# Talking a nanobody onto a glutaredoxin domain

The target was a glutaredoxin domain-containing protein from the Bacillus cereus group.

Target: MKEIILYGHDRCPYCVNAKDWLGKNSIPFMMKDTTIKENYDEYVEYKEQGVPLLIVKDLENNTEAKILGFSPDAYAKKLGK

Starting nanobody, numbered straight along the chain: QVQLQESGGGLVQAGGSLRLSCVASGRSISDDEVVWFRQAPGKERKFVAAIVLDATHYAESVKGRFTISRDNAKNTVHLQMNSLKPEDTAVYYCHSFPFTGGPSYWGKGTQVTVSS

Predicted structure:
């Protein structure tokens, strides 16, 4: 239904916090490390740079949301928690 | 408060080299994602190169010719540009994305002109 991707890296404290929040809320997601070329190429095309970057794709409605930075309130609102 | 200043641009003949610098003041950019973009007259701004921690990334059009590097002691990111072509002519901007989130910062740009 929803495809969830988190762009970032492990030296980023907010990226670590975002991963922890998603895990604690049982939200499946794919972590994409921006130090890896293929992931960076995808990330740069969103033209919303900065980490963490959360991409929430609603495959049923063919819509996409971008959340720059980690905010528990913003994540909860977007992900229905 | 936070400022990025590009330098090192200029006029150079095709095949030549230039070294751009992006110096930050107001905060450390040592852990930031730092990106060079370029914009030719009448064209959209384009990605050139980025440094994320120790990883470097390049647009295909500059791969093998340009090298991005970071000098944390001087709070500076460099772009070494070799084998320059007229197509590299543009204003080059550095852009810094804090690793902690929040607003990004642009430099004012430095002109690079490559004559044939």
């Amino acid at each position: 239904m929803k495809e969830i991707i988190l762009y970032g890296h492990d030296r980023c404290p907010y990226c670590v916090n975002a991963k922890d929040w998603l895990g604690k809320n049982s939200i499946p997601f794919m972590m994409k490390d921006t130090t890896i070329k293929e992931n960076y190429d995808e990330y740069v095309e969103y033209k919303e740079q900065g980490v963490p970057l959360l991409i929430v794709k609603d495959l049923e409605n063919n819509t996409e949301a971008k959340i720059l930075g980690f905010s528990p309130d913003a994540y909860a609102k977007k992900l229905g928690k | 408060q936070v400022q990025l200043q590009e330098s090192g641009g200029g006029l150079v003949q095709a095949g030549g080299s230039l070294r751009l610098s992006c110096v930050a003041s107001g905060r450390s950019i040592s852990d930031d994602e730092v990106v060079w973009f370029r914009q030719a007259p009448g064209k959209e701004r384009k990605f050139v190169a980025a440094i994320v921690l120790d990883a470097t990334h390049y647009a295909e059009s500059v791969k093998g010719r340009f090298t991005i590097s970071r000098d944390n002691a001087k709070n500076t990111v460099h772009l070494q540009m070799n084998s320059l072509k007229p197509e590299d002519t543009a204003v080059y901007y550095c852009h810094s994305f804090p690793f902690t989130g929040g607003p990004s910062y642009w430099g004012k740009g430095t002109q690079v002109t490559v004559s044939s």

Every structure and every binding outcome described here was estimated by computer, and none has been measured.

## CDR2 and CDR3 against the target's loops

The first mutant carried two replacements, A55L in CDR2 and F97L in CDR3. Together they were computed to be unfavorable, so the starting design remained the incumbent. In that design, the binder's Ala55 packed against the target's Thr35, and its Phe97 lay against the target's Gln49. The model could not place the mutant reliably, so its new contacts cannot be read. Leucine may have been too bulky for the small space beside Thr35, but the pair cannot be separated.

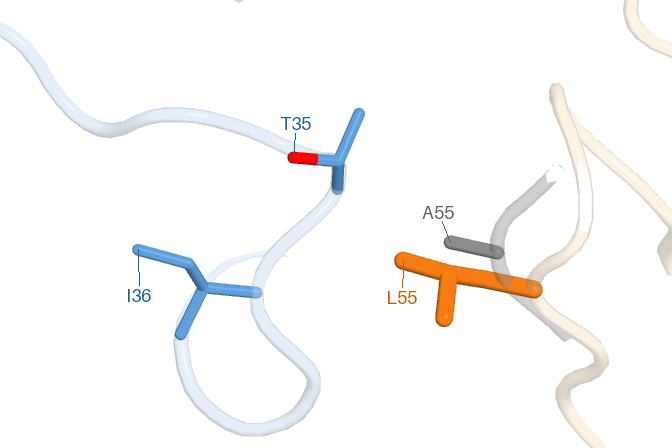
A close-up of A55L, with the old side chain in gray, the new one in orange, and the target's Thr35 and Ile36 in blue. These views use one predicted model apiece and draw its polar contacts as dashes; some don't hold up in repeat predictions, and the text doesn't count them.

The next mutant combined D54E in CDR2 with F97V in CDR3. This pair was computed to be favorable and became the new incumbent. Asp54 had made no lasting contact with the target, while Glu54 just reached the target's Arg11. Val97 still packed on Gln49, as Phe97 had. Nearby, the backbone of the binder's Thr100 gained a hydrogen bond to the target's Tyr14. Glutamate's extra length probably helped it approach the positively charged arginine, though the gain belongs to the pair.

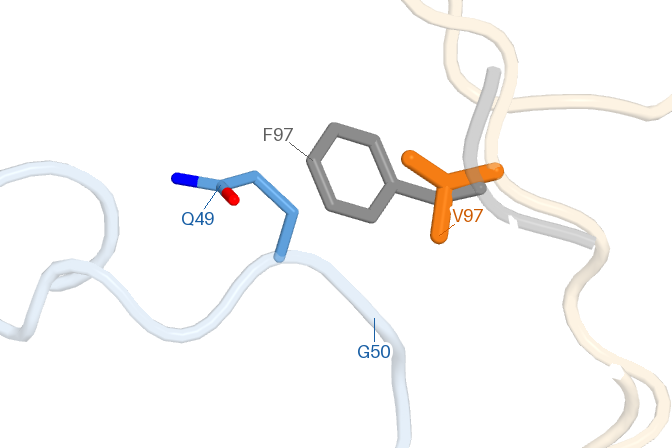
A close-up of F97V, with the target's Gln49 and Gly50.

Staying in CDR2, the following mutant brought in E54H and T56K. The two were predicted to be tolerated, leaving binding about the same, and the incumbent kept its place. His54 lost the slight touch on Arg11, and position 56 had no steady partner before or after. Further off, Phe99 no longer packed on the target's Cys12, and the Thr100 backbone bond to Tyr14 disappeared. Glu54's contact was so light at this stage that there was probably little to lose, but the contacts do not explain why the other losses cost nothing.

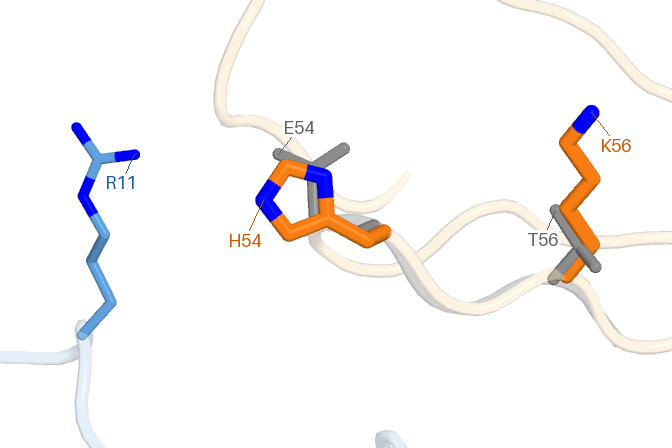
A close-up of E54H and T56K, with the target's Arg11.

Then came A55Y in CDR2 with F99A in CDR3. This mutant was predicted to be severely damaging, and the incumbent stood. Before the change, Ala55 packed on Thr35, and Phe99 was set against the target's Cys12 and Pro13. No dependable arrangement emerged for the mutant. One replacement put a large ring where a methyl group had been, and the other did the reverse, so both contacts may have suffered. The model does not say which mattered more.

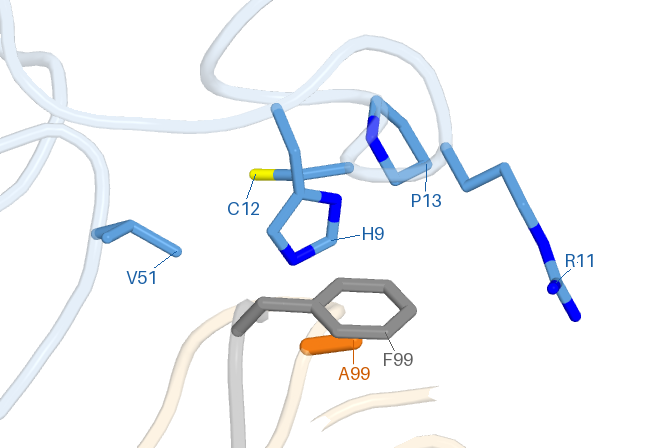
A close-up of F99A, the mutant laid onto the earlier design's pose, with the target's His9, Arg11, Cys12, Pro13 and Val51.

## The far end of CDR2

The next mutant held T56L and Y58V, near the end of CDR2. It outperformed the incumbent in silico, and both replacements were carried forward. Neither Thr56 nor Leu56 made a steady contact with the target. Tyr58 had made none either, but in the mutant the backbone of Val58 formed a hydrogen bond to the target's Lys37. Because that bond came from the backbone, the valine side chain can have helped only indirectly, perhaps by being smaller than tyrosine.

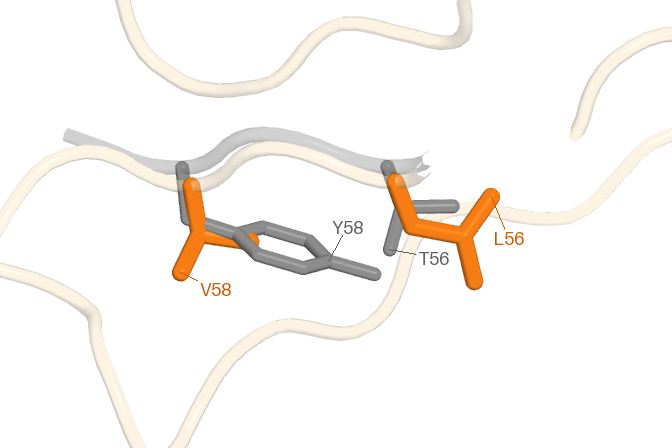
A close-up of Y58V and T56L, where no target residue lies close enough to be drawn.

## CDR2's aromatic and the tip of CDR3

Three replacements arrived together in the following mutant: L56T and H57F in CDR2, and T100N in CDR3. The set was predicted to be advantageous and became the incumbent, with position 56 back to its original threonine. His57 had made a side-chain hydrogen bond to the backbone of the target's Thr34 while packing on Thr35, Lys37 and Tyr40. Phe57 gave up that bond but kept the packing and added Ile36. Thr100 had only grazed Tyr14. Asn100 packed on Tyr14 and Gly69, its side chain bonded to the backbone of Phe70, and its own backbone paired with that of Val51. Phe99 also gained packing on Tyr14 and Val51, whereas Val58's backbone bond to Lys37 and Phe47's packing on Val44 were lost. An aromatic side chain at 57 and an amide at 100 both seem to suit their surroundings, but the three replacements share the credit.

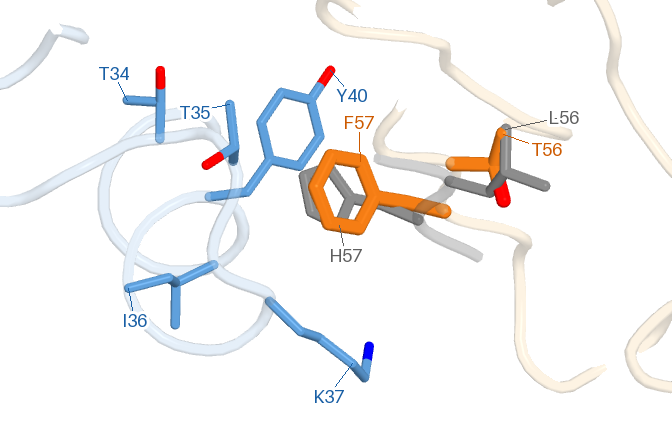
A close-up of H57F and L56T, with the target's Thr34, Thr35, Ile36, Lys37 and Tyr40.

The next mutant changed only that asparagine, with N100L. It was computed to be highly unfavorable, and the incumbent was kept. Leu100 packed on Pro13 and lost everything Asn100 had held: Tyr14, Gly69, and the bonds to Val51 and Phe70. In CDR1, Glu33 lost its packing on Tyr40 and its hydrogen bond to Gln49, and Leu53 came away from Thr35. Leucine has no polar group to satisfy an exposed stretch of backbone, which is a likely reason for the drop.

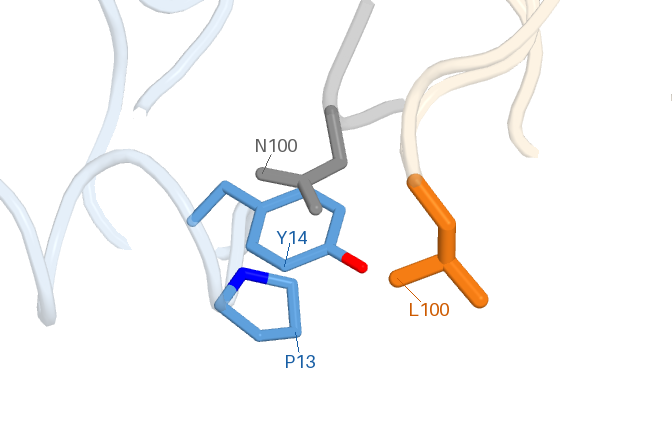
A close-up of N100L, the old binder laid onto the new pose, with the target's Pro13 and Tyr14.

The same position then received N100S, again alone. Serine, too, was predicted to be badly damaging, and Asn100 stayed. Here the comparison is more precise. Ser100 still packed on Tyr14, and its backbone still paired with Val51. What disappeared was the packing on Gly69 and the side-chain bond to Phe70's backbone. Serine is polar but shorter than asparagine, so it probably could not reach as far.

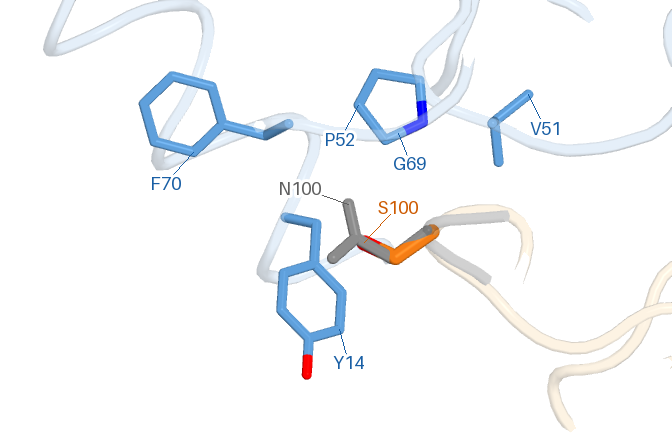
A close-up of N100S, with the target's Tyr14, Val51, Pro52, Gly69 and Phe70.

## The Thr35 to Tyr40 surface

Back in CDR2, the following mutant joined L53P to F57E. It underperformed the incumbent in silico by a wide margin and was set aside. Leu53 had packed on His9, Arg11 and Thr35, while Phe57 covered Thr35, Ile36, Lys37 and Tyr40. The model offered no trustworthy placement for the mutant. A charged glutamate is a poor stand-in for an aromatic ring that works by packing, although the proline may have done as much harm.

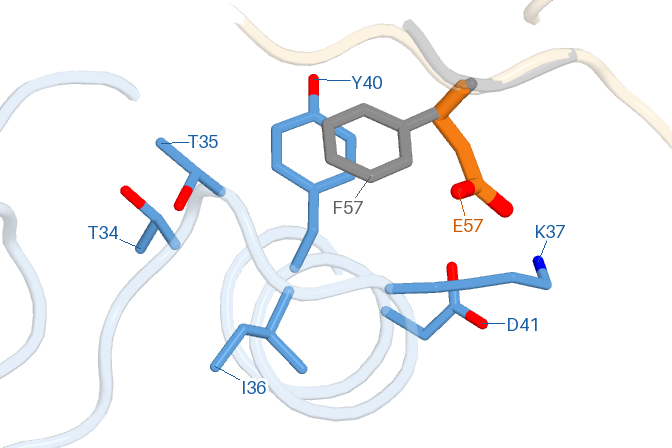
A close-up of F57E, the mutant laid onto the earlier design's pose, with the target's Thr34, Thr35, Ile36, Lys37, Tyr40 and Asp41.

Next, A55T and F57W in CDR2 were joined by G101L in CDR3. The trio was computed to be strongly unfavorable, and nothing was carried forward. Ala55 had sat against Thr35, Phe57 against the stretch from Thr35 to Tyr40, and Gly101 had lightly brushed Leu68 and Gly69. Again, the mutant's pose was too uncertain to interpret. All three new side chains were larger than the old ones, so crowding is a reasonable guess, with no way to say where.

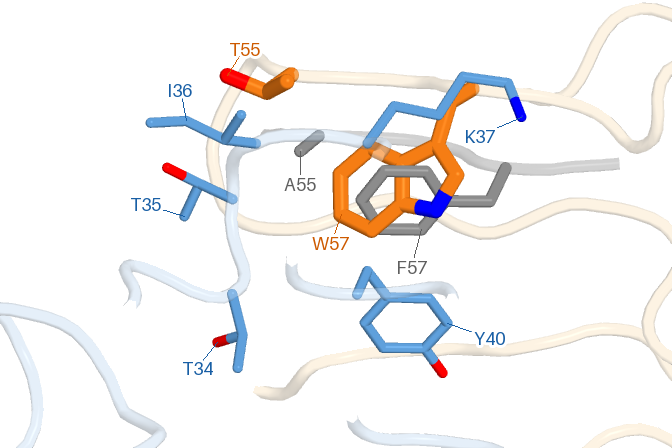
A close-up of F57W and A55T, with the target's Thr34, Thr35, Ile36, Lys37 and Tyr40.

## The glutamate in CDR1

In CDR1, a mutant with the single replacement E33Y was tried. It was predicted to be severely damaging, and Glu33 remained. That glutamate had hydrogen-bonded to the target's Tyr40, Tyr43 and Gln49 and packed on both tyrosines. With Tyr33, the model lost confidence in how the two proteins fit together. Tyrosine is bulkier and lacks glutamate's negative charge, and either difference could have disturbed this polar cluster.

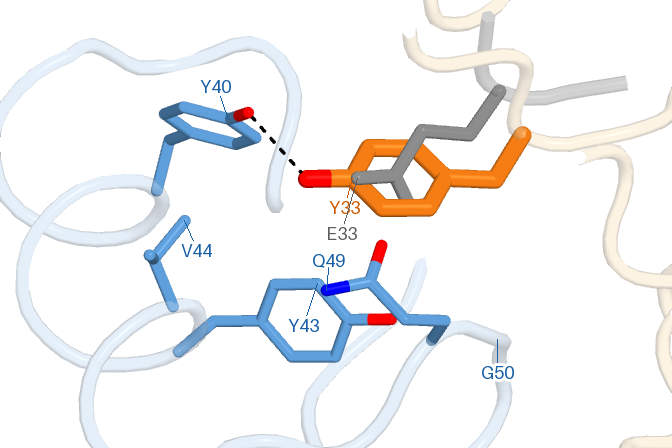
A close-up of E33Y, with the target's Tyr40, Tyr43, Val44, Gln49 and Gly50.

The next mutant put E33K in CDR1 and F99Q in CDR3. It fell far below the incumbent in predicted binding, so both original residues stayed. Glu33 had its polar cluster, and Phe99 by now packed on His9, Cys12, Pro13, Tyr14 and Val51. No believable complex came back for the mutant. Lysine reverses the charge at 33, and glutamine replaces an aromatic ring with a polar chain at 99. Both look ill-suited, but their effects cannot be divided.

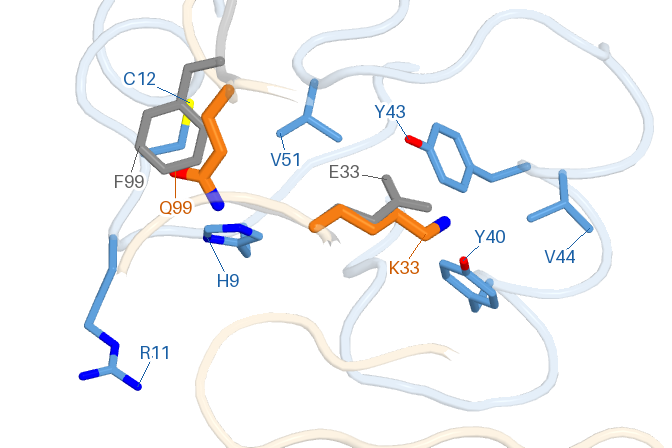
A close-up of F99Q and E33K, the mutant laid onto the earlier design's pose, with the target's His9, Arg11, Cys12, Tyr40, Tyr43, Val44 and Val51.

## CDR3 and CDR2 revisited

A single replacement followed in CDR3: V97M. It was computed to be very unfavorable, and valine was retained. Yet Met97 packed on Gln49 just as Val97 had, and no other contact was reported to change. The contacts therefore do not explain the result. Methionine's longer, more flexible chain may simply have fitted less well.

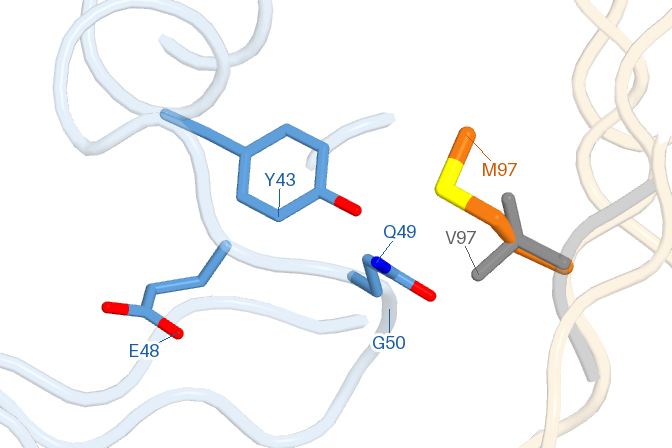
A close-up of V97M, with the target's Tyr43, Glu48, Gln49 and Gly50.

Then F57L in CDR2 was paired with G101P in CDR3. The pair was predicted to be heavily damaging, and the incumbent held. Phe57's broad packing and Gly101's faint touch on Leu68 and Gly69 were the contacts at stake, and the mutant's pose was not reliable enough to show their fate. Leucine is greasy but not aromatic, so it may have covered this surface less well. Proline, which stiffens the backbone, is an equally plausible culprit.

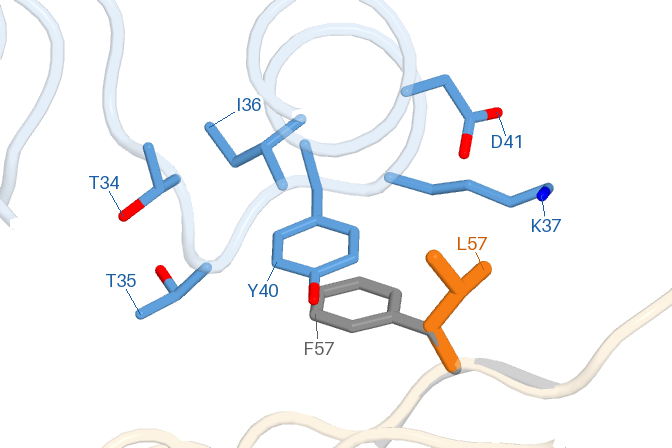
A close-up of F57L, the mutant laid onto the earlier design's pose, with the target's Thr34, Thr35, Ile36, Lys37, Tyr40 and Asp41.

The following mutant spread three replacements over two loops: A50G and L53I in CDR2, and N100D in CDR3. It greatly underperformed the incumbent in silico. Ile53 kept Leu53's packing on His9, Arg11 and Thr35, but Gly50 only skimmed Tyr40, where Ala50 had packed. Asp100 merely grazed Tyr14, losing Gly69 and the bonds to Val51 and Phe70. Phe57 also let go of Ile36, and Phe99 of His9 and Cys12, while Val52 gained Thr35. Aspartate is nearly the size of asparagine but carries a charge instead of an amide, which may be why the bonds failed. The blame still belongs to the set.

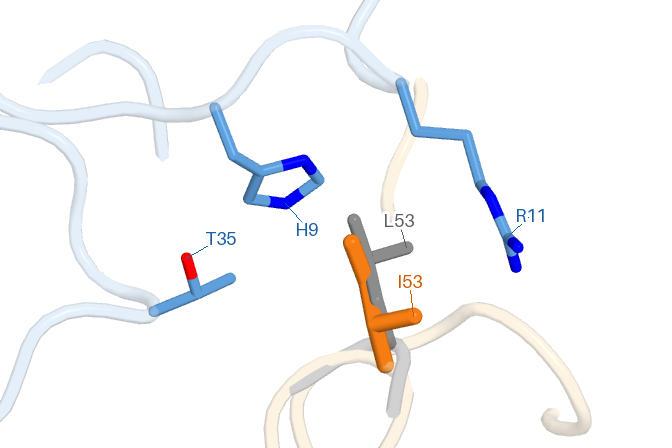
A close-up of L53I, with the target's His9, Arg11 and Thr35.

Next came E54F in CDR2 with F99Y in CDR3. The mutant was predicted to be severely damaging, and neither replacement was kept. In the incumbent, Glu54 had progressed from its early light touch to a salt bridge with Arg11, and Phe99 was deep in its packing around Cys12 and Pro13. The mutant could not be positioned with any assurance. Phenylalanine cannot form a salt bridge, which is the plainer suspicion, but tyrosine's added hydroxyl may also have been unwelcome.

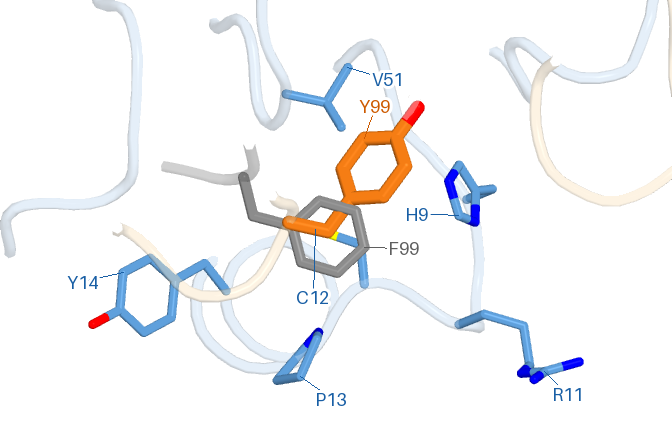
A close-up of F99Y, with the target's His9, Arg11, Cys12, Pro13, Tyr14 and Val51.

Another pair followed, V52I in CDR2 and N100F in CDR3. It was computed to be unfavorable by a large margin, and the incumbent was unchanged. Ile52 moved from Tyr40 to His9 and Thr35. Phe100 packed on Pro13, as Leu100 had, and lost all of asparagine's contacts. Phe99 came off His9, Cys12 and Tyr14, while framework residues Phe37 and Phe47 picked up Gln49 and Val44. Phenylalanine lacks the polar group that asparagine offered the backbone, a likely part of the loss.

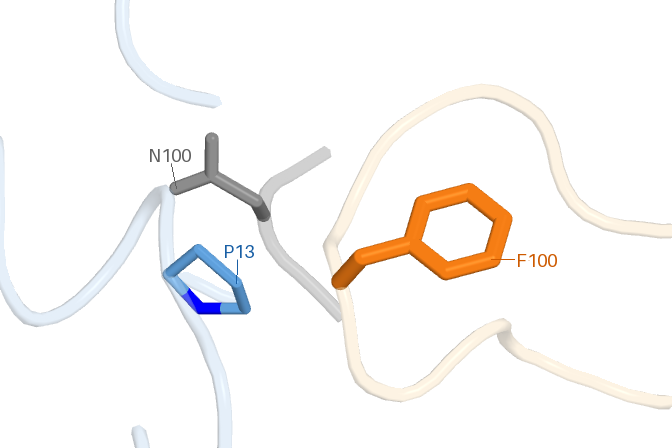
A close-up of N100F, the old binder laid onto the new pose, with the target's Pro13.

Position 54 then returned alone, as E54D. It was predicted to be badly damaging, and Glu54 stayed. Asp54 made no steady contact, so the salt bridge to Arg11 was gone. In CDR3, Phe99 lost Tyr14 and Val51, and Asn100 lost its backbone pairing with Val51. Aspartate has the same charge but a shorter side chain, so reach is the likely difference.

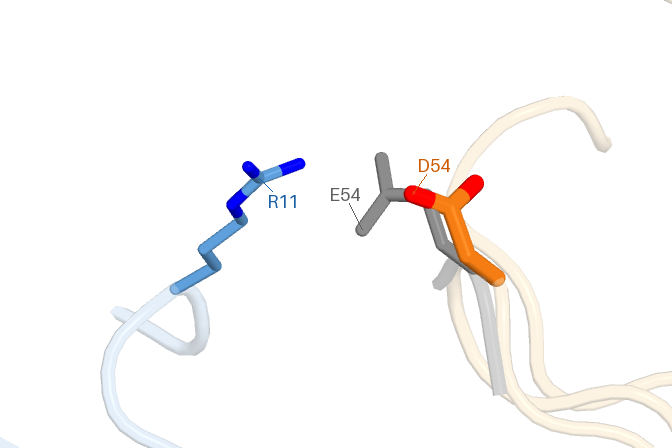
A close-up of E54D, with the target's Arg11.

## CDR1 beside Tyr40 and Gln49

In CDR1, a mutant carried the single replacement V35E. It outperformed the incumbent in silico, and Glu35 was carried forward. Val35 had only brushed Tyr40 and Gln49, whereas Glu35 hydrogen-bonded to both. Gly101's backbone also paired with that of the target's Gly50. In exchange, Glu33 gave up Tyr40 but kept Tyr43 and Gln49, and Phe47 lost its packing on Tyr40. A polar side chain probably suits these polar neighbors better than valine did.

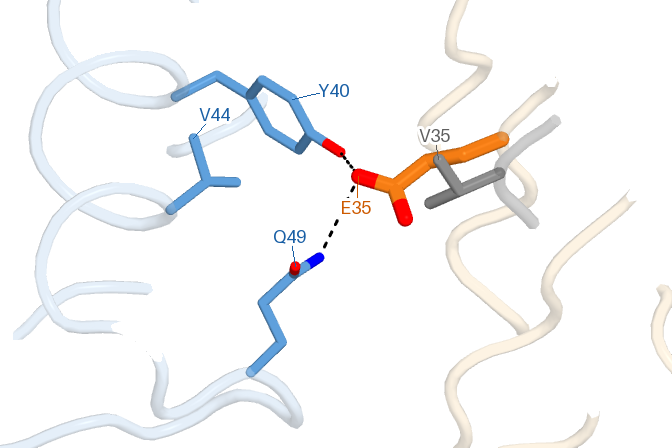
A close-up of V35E, with the target's Tyr40, Val44 and Gln49.

That mutant was the overall best, and its predicted binding was far better than the starting design's. It differed from the start by V35E, D54E, H57F, Y58V, F97V and T100N.

Final design: QVQLQESGGGLVQAGGSLRLSCVASGRSISDDEVEWFRQAPGKERKFVAAIVLEATFVAESVKGRFTISRDNAKNTVHLQMNSLKPEDTAVYYCHSVPFNGGPSYWGKGTQVTVSS

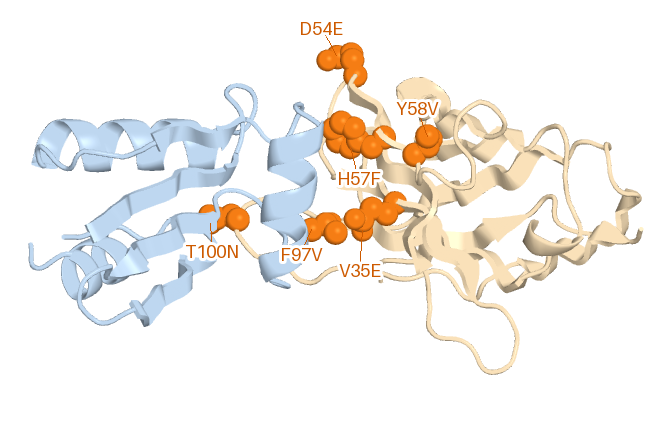
The whole final complex, with the target in pale blue, the binder in pale orange, and the side chains that differ from the start as orange spheres.

## What this target wants from a binder

The predictions favor a binder that meets this target with packing and polar contacts, each in its place. Around the target's Cys12, Pro13 and Tyr14, part of the Cys-Pro-Tyr-Cys motif typical of glutaredoxins, they favor phenylalanine at binder position 99. Alanine, glutamine and tyrosine there all appeared in poor mutants, though always with a partner.

Position 100 gives one of the clearest lessons. It favors asparagine, whose side chain bonds to the backbone of Phe70. Leucine and serine each failed alone in the model, and aspartate and phenylalanine fared badly in company.

Position 54 calls for negative charge with enough reach to meet Arg11. Once that salt bridge had formed, shortening glutamate to aspartate was enough to undo the predicted gain.

Near Tyr40, Tyr43 and Gln49, glutamates at 33 and 35 are favored. Tyrosine at 33 was damaging alone, while lysine was tested only alongside another change.

Across Thr35 to Tyr40, phenylalanine at 57 looks best. Glutamate, tryptophan and leucine all did poorly there, but never alone. Small alanine at 55 and leucine at 53 are sensible to keep, with the same reservation. So is glycine at 101, where leucine and proline came only in combinations that failed. Valine at 97 is preferred to methionine, for reasons the contacts leave open.

What to avoid, then, is greasy bulk at 100, a shortened acid at 54, and the loss of glutamate at 33.